# Designing a minibinder for the small subunit of 3-isopropylmalate dehydratase

The target is the small subunit of 3-isopropylmalate dehydratase, an enzyme of leucine biosynthesis. Its site is a mostly helical surface, faced by helices 1 and 3 of an 81-residue binder.

Target sequence: MPKVHVFGRDHINTDEIIPARHLTTDVEAELAKFAMEDYDKDFVRRVESGDIVVAGADFGCGSSREHAVWALRGAGVGAVIAPNFARIFYRNAINNGFLALECERVTQAFQDGDEADLDLQGGTITNKRTGEALTFVPVPQFALDVQKAGGWLEYMREQEQRNALQEAGA

Starting binder: SEEDELWKELFELVREIYRKVENIENEEDIYKAAEEEAEKYGGRISEEYREEIFEMAELFVDQMILEVERRRRERMRRKNQ

Co-folded model of the target and the binder:
Amino acid sequence: MPKVHVFGRDHINTDEIIPARHLTTDVEAELAKFAMEDYDKDFVRRVESGDIVVAGADFGCGSSREHAVWALRGAGVGAVIAPNFARIFYRNAINNGFLALECERVTQAFQDGDEADLDLQGGTITNKRTGEALTFVPVPQFALDVQKAGGWLEYMREQEQRNALQEAGA
Amino acid sequence: SEEDELWKELFELVREIYRKVENIENEEDIYKAAEEEAEKYGGRISEEYREEIFEMAELFVDQMILEVERRRRERMRRKNQ
Repeated sequence: MPKVHVFGRDHINTDEIIPARHLTTDVEAELAKFAMEDYDKDFVRRVESGDIVVAGADFGCGSSREHAVWALRGAGVGAVIAPNFARIFYRNAINNGFLALECERVTQAFQDGDEADLDLQGGTITNKRTGEALTFVPVPQFALDVQKAGGWLEYMREQEQRNALQEAGA
Repeated sequence: SEEDELWKELFELVREIYRKVENIENEEDIYKAAEEEAEKYGGRISEEYREEIFEMAELFVDQMILEVERRRRERMRRKNQ
């Protein structure tokens, strides 16, 4: 069961998510070692694969930095849930197949370390401690398909590979 | 729904860009081809979503550029071994 890590401050920026001093690489596994370093230096020691980050409004503000999405994904974060996201972070997340879910009251509904049940098809996140279920903005099936592929680029490769095989078989 | 229409229009644009640029290895040529494709699609995209769709398509083009650079670095690493 995924654990929730609560970063309840609004306006957590890309420098806090992945500090600029680490942008000398585009290797996800290397960036992952420093996810959230300038907000919570111990985060990467606590996070487990599939865990959820719950954050305040305007998460991912500041400079456009695709590395922020890579660092979070590489650290094993399965989704970030916040009332809203900085426009550019949200778009980078979608392009990389990383779940950025909009949910109004999420920071009030969870405490750090709570277990959560995330139902992407049903559009809910449930706090296992309290039983409270919150509805996030639904993710269209098309976007879920892109997320399963690992982003638009990977999705397009798979689509074009499938088309090429069908044409060859004809 | 309106969000479903946004995603459909974005998918169509991204697909056409991908097909146009997937085998281009020159960064400037990728940008030029992507701009030409986006211009052809501009009138087909719902006006209320056009800015957002183009901004997301630009991020996709940036990913294509990074992928080309990654392939180039891999080829150079192999030559130097």

All structures and effects on binding here are computed, not measured. Each variant mutates the reference, the best binder so far, beginning with the starting sequence.

## Variant 1

What does Ile30Ala + Gln63Ser do?

Prediction: The variant comes out ahead and becomes the reference. In helix 3, Gln63 hydrogen-bonds to target Glu66, Asn96 and the Asn95 backbone, whereas Ser63 bonds only to Asn95. Binder Leu59 now packs against Asn95 too, so a smaller side chain may let the helix settle better. Position 30, in helix 2, has no steady target contact, but its contribution cannot be excluded.

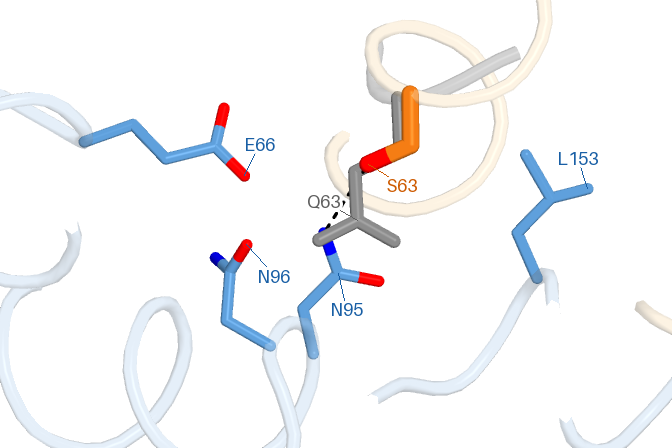
Gln63Ser, old side chain gray and new orange, with target Glu66, Asn95, Asn96 and Leu153 in blue. In every panel, a dashed line is a polar contact in that particular model; the text counts only contacts that most of the models share.

## Variant 2

How does Glu2Leu + Val14Asn compare?

Prediction: It scores far above the reference and replaces it. In helix 1, Asn14 keeps valine's contact with target Trp152 but loses Met156, while position 2 stays off the interface. Binder Trp7 and Phe11 gain packing on Trp152, hinting at a better-seated helix, though the contacts hardly explain so large a gain.

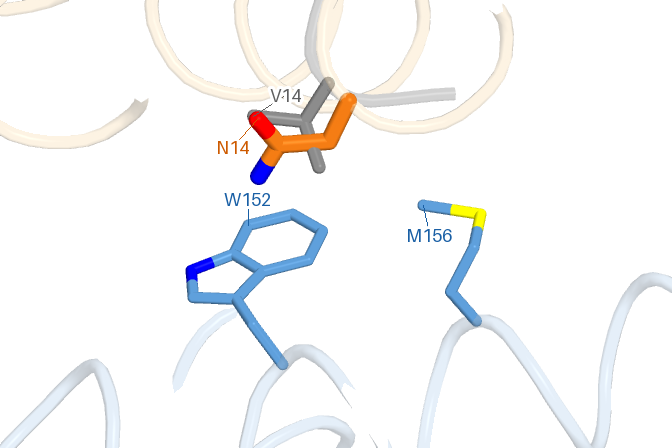
Val14Asn with target Trp152 and Met156.

## Variant 3

What follows from Asp4Gln + Glu52Lys?

Prediction: The effect is strongly negative, so the reference stays. Glu52, in helix 3, forms salt bridges with target Arg87 and Arg91; Lys52 merely grazes Tyr90. Reversing the charge beside two arginines probably outweighs Gln4's new contact with target Pro140.

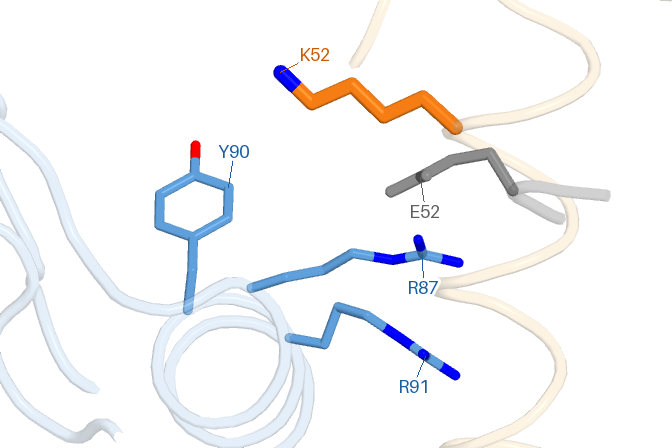
Glu52Lys with target Arg87, Tyr90 and Arg91.

## Variant 4

How does Leu10Gln + Arg15Lys + Tyr18Arg + Glu51Asp fare?

Prediction: It falls far behind and is dropped. Tyr18, in helix 1, lies against target Leu153, Met156, Arg157 and Glu160. Arg18 trades that broad packing for a salt bridge to Glu160 and a like charge near Arg157, and binder Arg19 loses its own bridge to Glu160. This seems the likeliest cost, since the other mutated positions keep their partners.

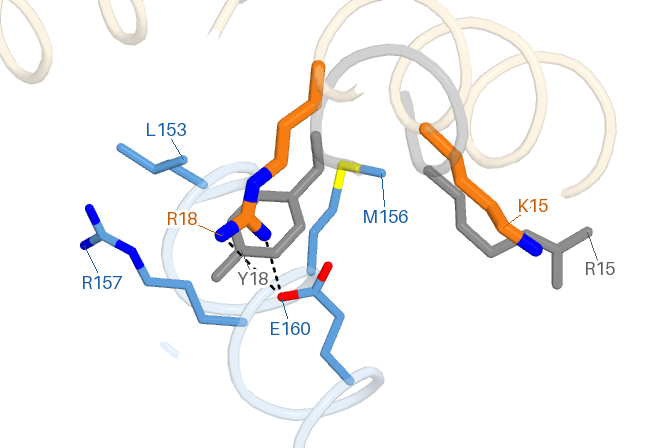
Tyr18Arg and Arg15Lys with target Leu153, Met156, Arg157 and Glu160.

## Variant 5

What happens with Glu51Tyr + Glu55Asn?

Prediction: It scores level with the reference, which is retained. Asn55 still packs against target Arg91 but lacks glutamate's salt bridge, and position 51 only shifts from brushing Arg87 to brushing Arg91. That bridge appears dispensable, perhaps because binder Glu52 already pairs with both arginines.

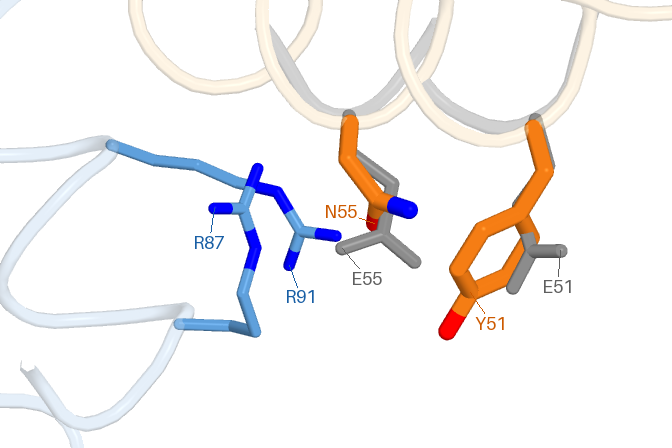
Glu55Asn and Glu51Tyr with target Arg87 and Arg91.

## Variant 6

What is the effect of Trp7Phe + Ser63Gln?

Prediction: The pair scores far below the reference and is discarded. The smaller Phe7 keeps target Phe142 and Trp152 but loses Ile94, Pro140 and Ala143. Gln63 hydrogen-bonds to target Glu66, Asn95 and Asn96, giving up serine's packing on Leu153. Either mutation could be responsible; the extra hydrogen bonds do not rescue the pair.

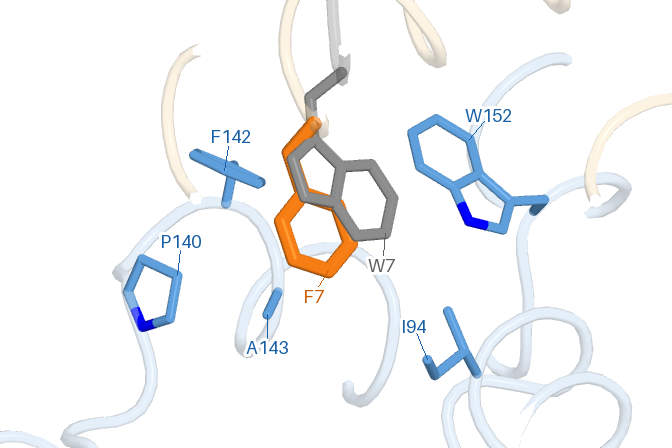
Trp7Phe with target Ile94, Pro140, Phe142, Ala143 and Trp152.

## Variant 7

Where does Glu3Val + Leu59Met land?

Prediction: It lands far behind, leaving the reference in place. Leu59 sits against target Ile88, Arg91, Asn92 and Asn95. Met59 loses Ile88, suggesting that branched leucine fits better than a flexible, straight chain. Val3 adds target Val137 to glutamate's Pro140 contact, but binder Leu66 comes off target Trp70.

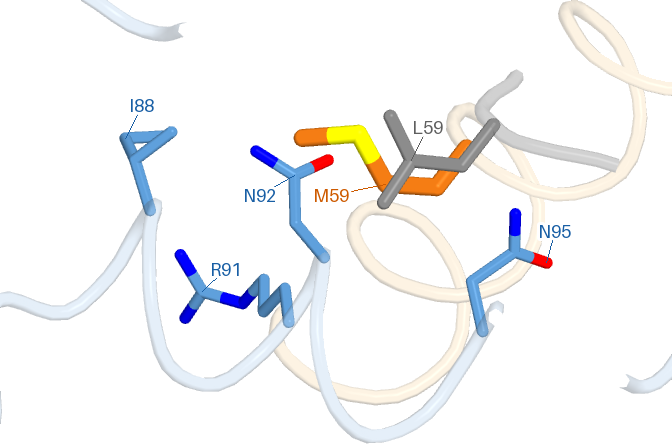
Leu59Met with target Ile88, Arg91, Asn92 and Asn95.

## Variant 8

What about Glu3Tyr + Leu59Asp?

Prediction: The effect is strongly negative, and neither mutation is kept. No reliable binding arrangement emerges, so new contacts cannot be read. Aspartate probably suits position 59 poorly despite target Arg91 nearby, because it removes nonpolar bulk and risks burying a charge.

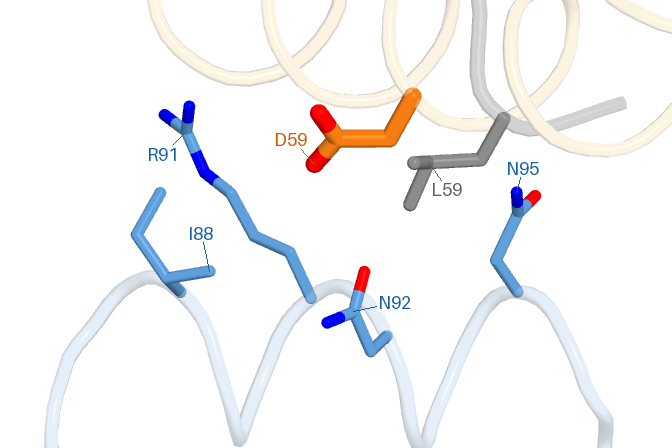
Leu59Asp with target Ile88, Arg91, Asn92 and Asn95.

## Variant 9

How does Glu3Leu + Phe11Met + Glu55Ala + Ser63Gln perform?

Prediction: It comes out far behind and is set aside. Met11 keeps target Trp152 and Tyr155 and reaches Phe142, but loses the ring's contacts with Met156 and Gln159. Gln63 again leaves target Leu153, and binder Leu59 loses its backbone hydrogen bond to Asn95. These seem likelier causes than Leu3 moving to target Val137 or Ala55 lacking the salt bridge that variant 5 could spare.

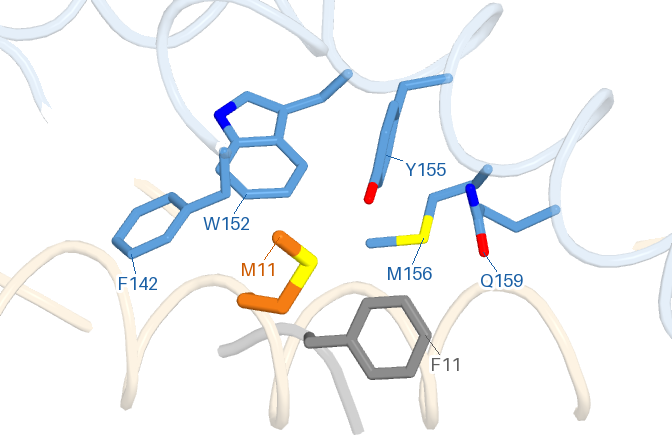
Phe11Met with target Phe142, Trp152, Tyr155, Met156 and Gln159.

## Variant 10

What results from Leu10Trp + Ser63Ala?

Prediction: The variant scores far below the reference, which stands. Trp10 adds target Ile94 and Phe142 to leucine's Trp152 contact, but binder Trp7 loses Ala143 and Trp152, suggesting crowding. Ala63 also lacks the hydroxyl that bonds to target Asn95. Both changes may contribute.

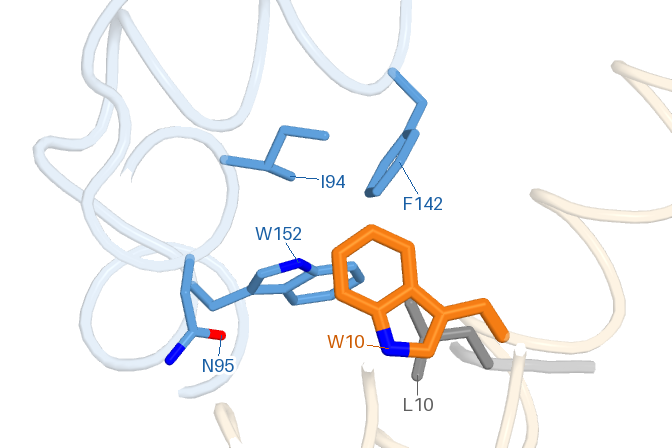
Leu10Trp with target Ile94, Asn95, Phe142 and Trp152.

## Variant 11

What does Asp4Glu + Trp7Phe + Glu36Lys + Asn80Arg do?

Prediction: The effect is positive, and this becomes the reference. The longer Glu4 reaches target Phe142, while Phe7 leaves Ile94, Pro140 and Ala143 to sit among the rings of Phe142, Trp152 and Tyr155. Positions 36 and 80 make no steady target contact. No single mutation can be credited, but Phe7's tolerance here points toward Gln63 as the problem in variant 6.

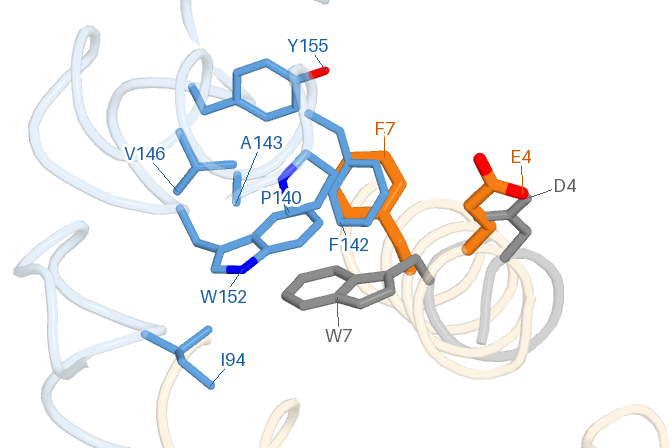
Trp7Phe and Asp4Glu with target residues including Phe142, Trp152 and Tyr155.

## Variant 12

How does Glu52Phe + Phe60His compare?

Prediction: It scores far below the reference and is dropped, with no dependable model of the complex. Phe52 cannot form glutamate's salt bridges to target Arg87 and Arg91. His60 puts a polar ring where phenylalanine meets target Trp152, Leu153 and Met156. Either could plausibly undermine the interface.

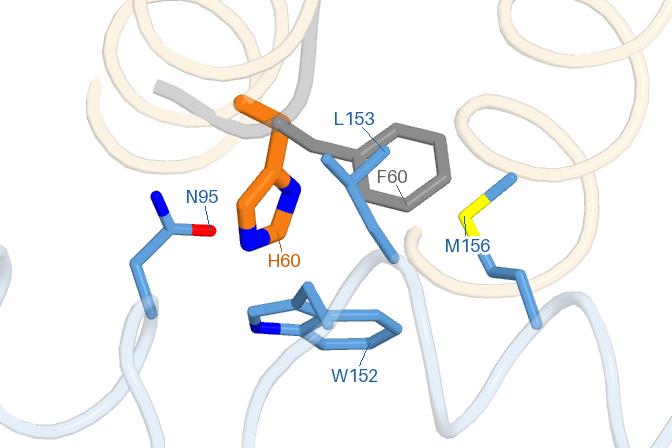
Phe60His with target Asn95, Trp152, Leu153 and Met156.

## Variant 13

What happens with Glu4Val + Phe11Leu + Leu59Ile + Phe60Trp?

Prediction: The variant falls far behind and is not kept. Its placement is too uncertain to assign contacts. Positions 11, 59 and 60 stay hydrophobic but become smaller, β-branched and larger, respectively, so shape may matter as well as hydrophobicity. Val4 also replaces a contact with target Phe142.

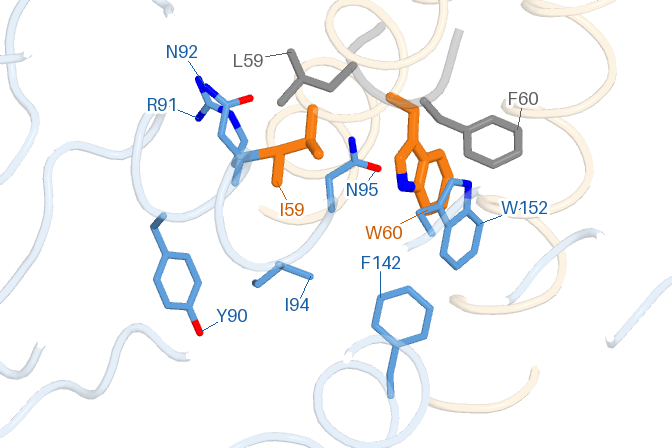
Leu59Ile and Phe60Trp with target residues including Arg91, Asn92, Asn95 and Trp152.

## Variant 14

What follows from Glu3Met + Glu55Asp?

Prediction: The effect is strongly negative, and the reference holds. Asp55 preserves both packing and the salt bridge with target Arg91. Met3 engages target Pro140, and helix 1 contacts shift: binder Phe7 trades Tyr155 for Ile94 and Ala143, and Phe11 loses Gln159. The contacts do not clearly explain the size of the loss.

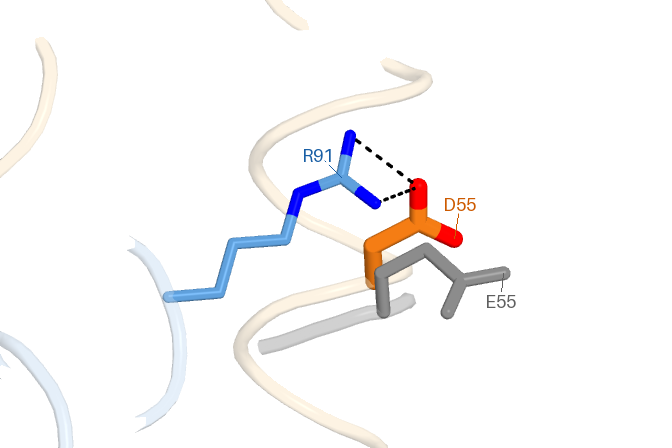
Glu55Asp with target Arg91.

## Variant 15

How does Phe11Leu + Leu66Phe fare?

Prediction: It comes out far behind and is discarded. Leu11 retains target Trp152 and Met156 but loses Tyr155 and Gln159, while binder position 66 stays against target Trp70. Losing the broad ring at 11 is the likelier cost, despite a new salt bridge from binder Arg15 to target Glu160.

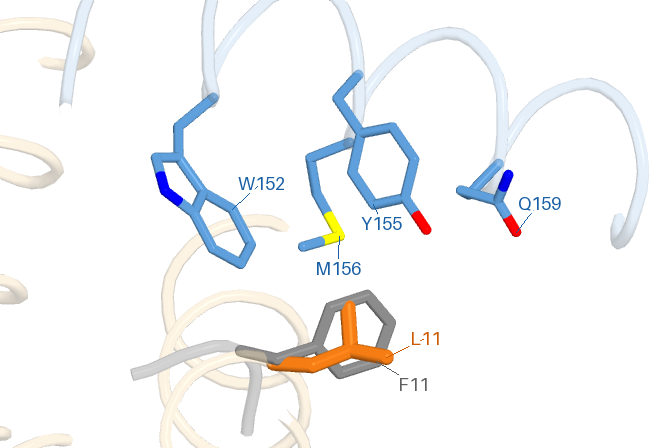
Phe11Leu with target Trp152, Tyr155, Met156 and Gln159.

## Variant 16

What is the effect of Glu3Asp + Phe11Val + Leu59Met + Leu66Arg?

Prediction: It scores below the reference and is not adopted. Val11 touches only target Trp152, while the other mutated positions keep their partners. Met59 retains even target Ile88 here, so that contact is not always lost with methionine. New salt bridges, binder Arg15 to target Glu160 and binder Glu55 to target Arg87, may soften the loss, though it is unclear why this fares less badly than variant 15.

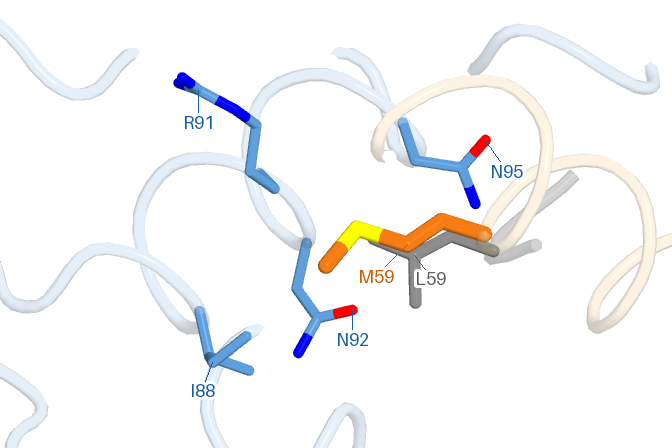
Leu59Met with target Ile88, Arg91, Asn92 and Asn95.

## The final design

Variant 11 is the best overall, scoring far above the start with a confidently predicted interface. It carries Glu2Leu + Asp4Glu + Trp7Phe + Val14Asn + Ile30Ala + Glu36Lys + Gln63Ser + Asn80Arg.

Final binder: SLEEELFKELFELNREIYRKVENIENEEDAYKAAEKEAEKYGGRISEEYREEIFEMAELFVDSMILEVERRRRERMRRKRQ

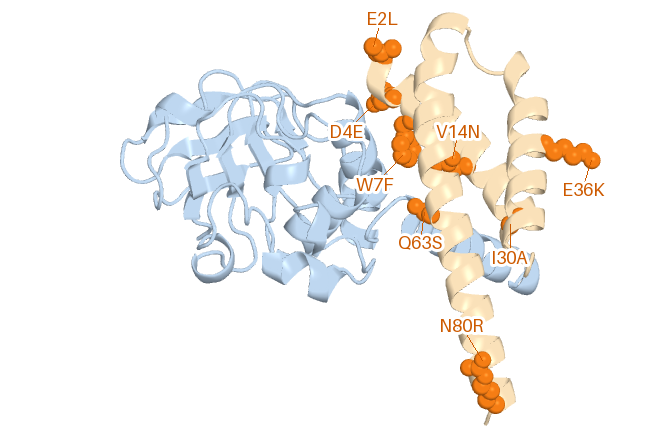
The final complex, target pale blue and binder pale orange, with side chains that differ from the start as orange spheres.

## What this target wants

Because mutations came in groups, preferences at single positions are inferences. The predictions favor aromatic coverage of the target surface around Trp152 and Met156, using binder Phe11, Tyr18 and Phe60. Beside them, binder position 7 accepts phenylalanine or tryptophan, position 10 suits leucine, and position 14 accommodates asparagine.

Along helix 3, they favor Leu59 against target Ile88 and Asn95, a small hydrogen-bonding Ser63, and an acidic residue at 52 facing target Arg87 and Arg91. The charge at binder position 55 appears optional.

They disfavor non-aromatic residues at binder positions 11 and 18, extra bulk at 10, reshaping 59 or 60, and lysine at 52. Every variant replacing binder Glu3 also scores lower, though never with that mutation alone. Added hydrogen bonds or salt bridges are not predicted to make up for lost packing.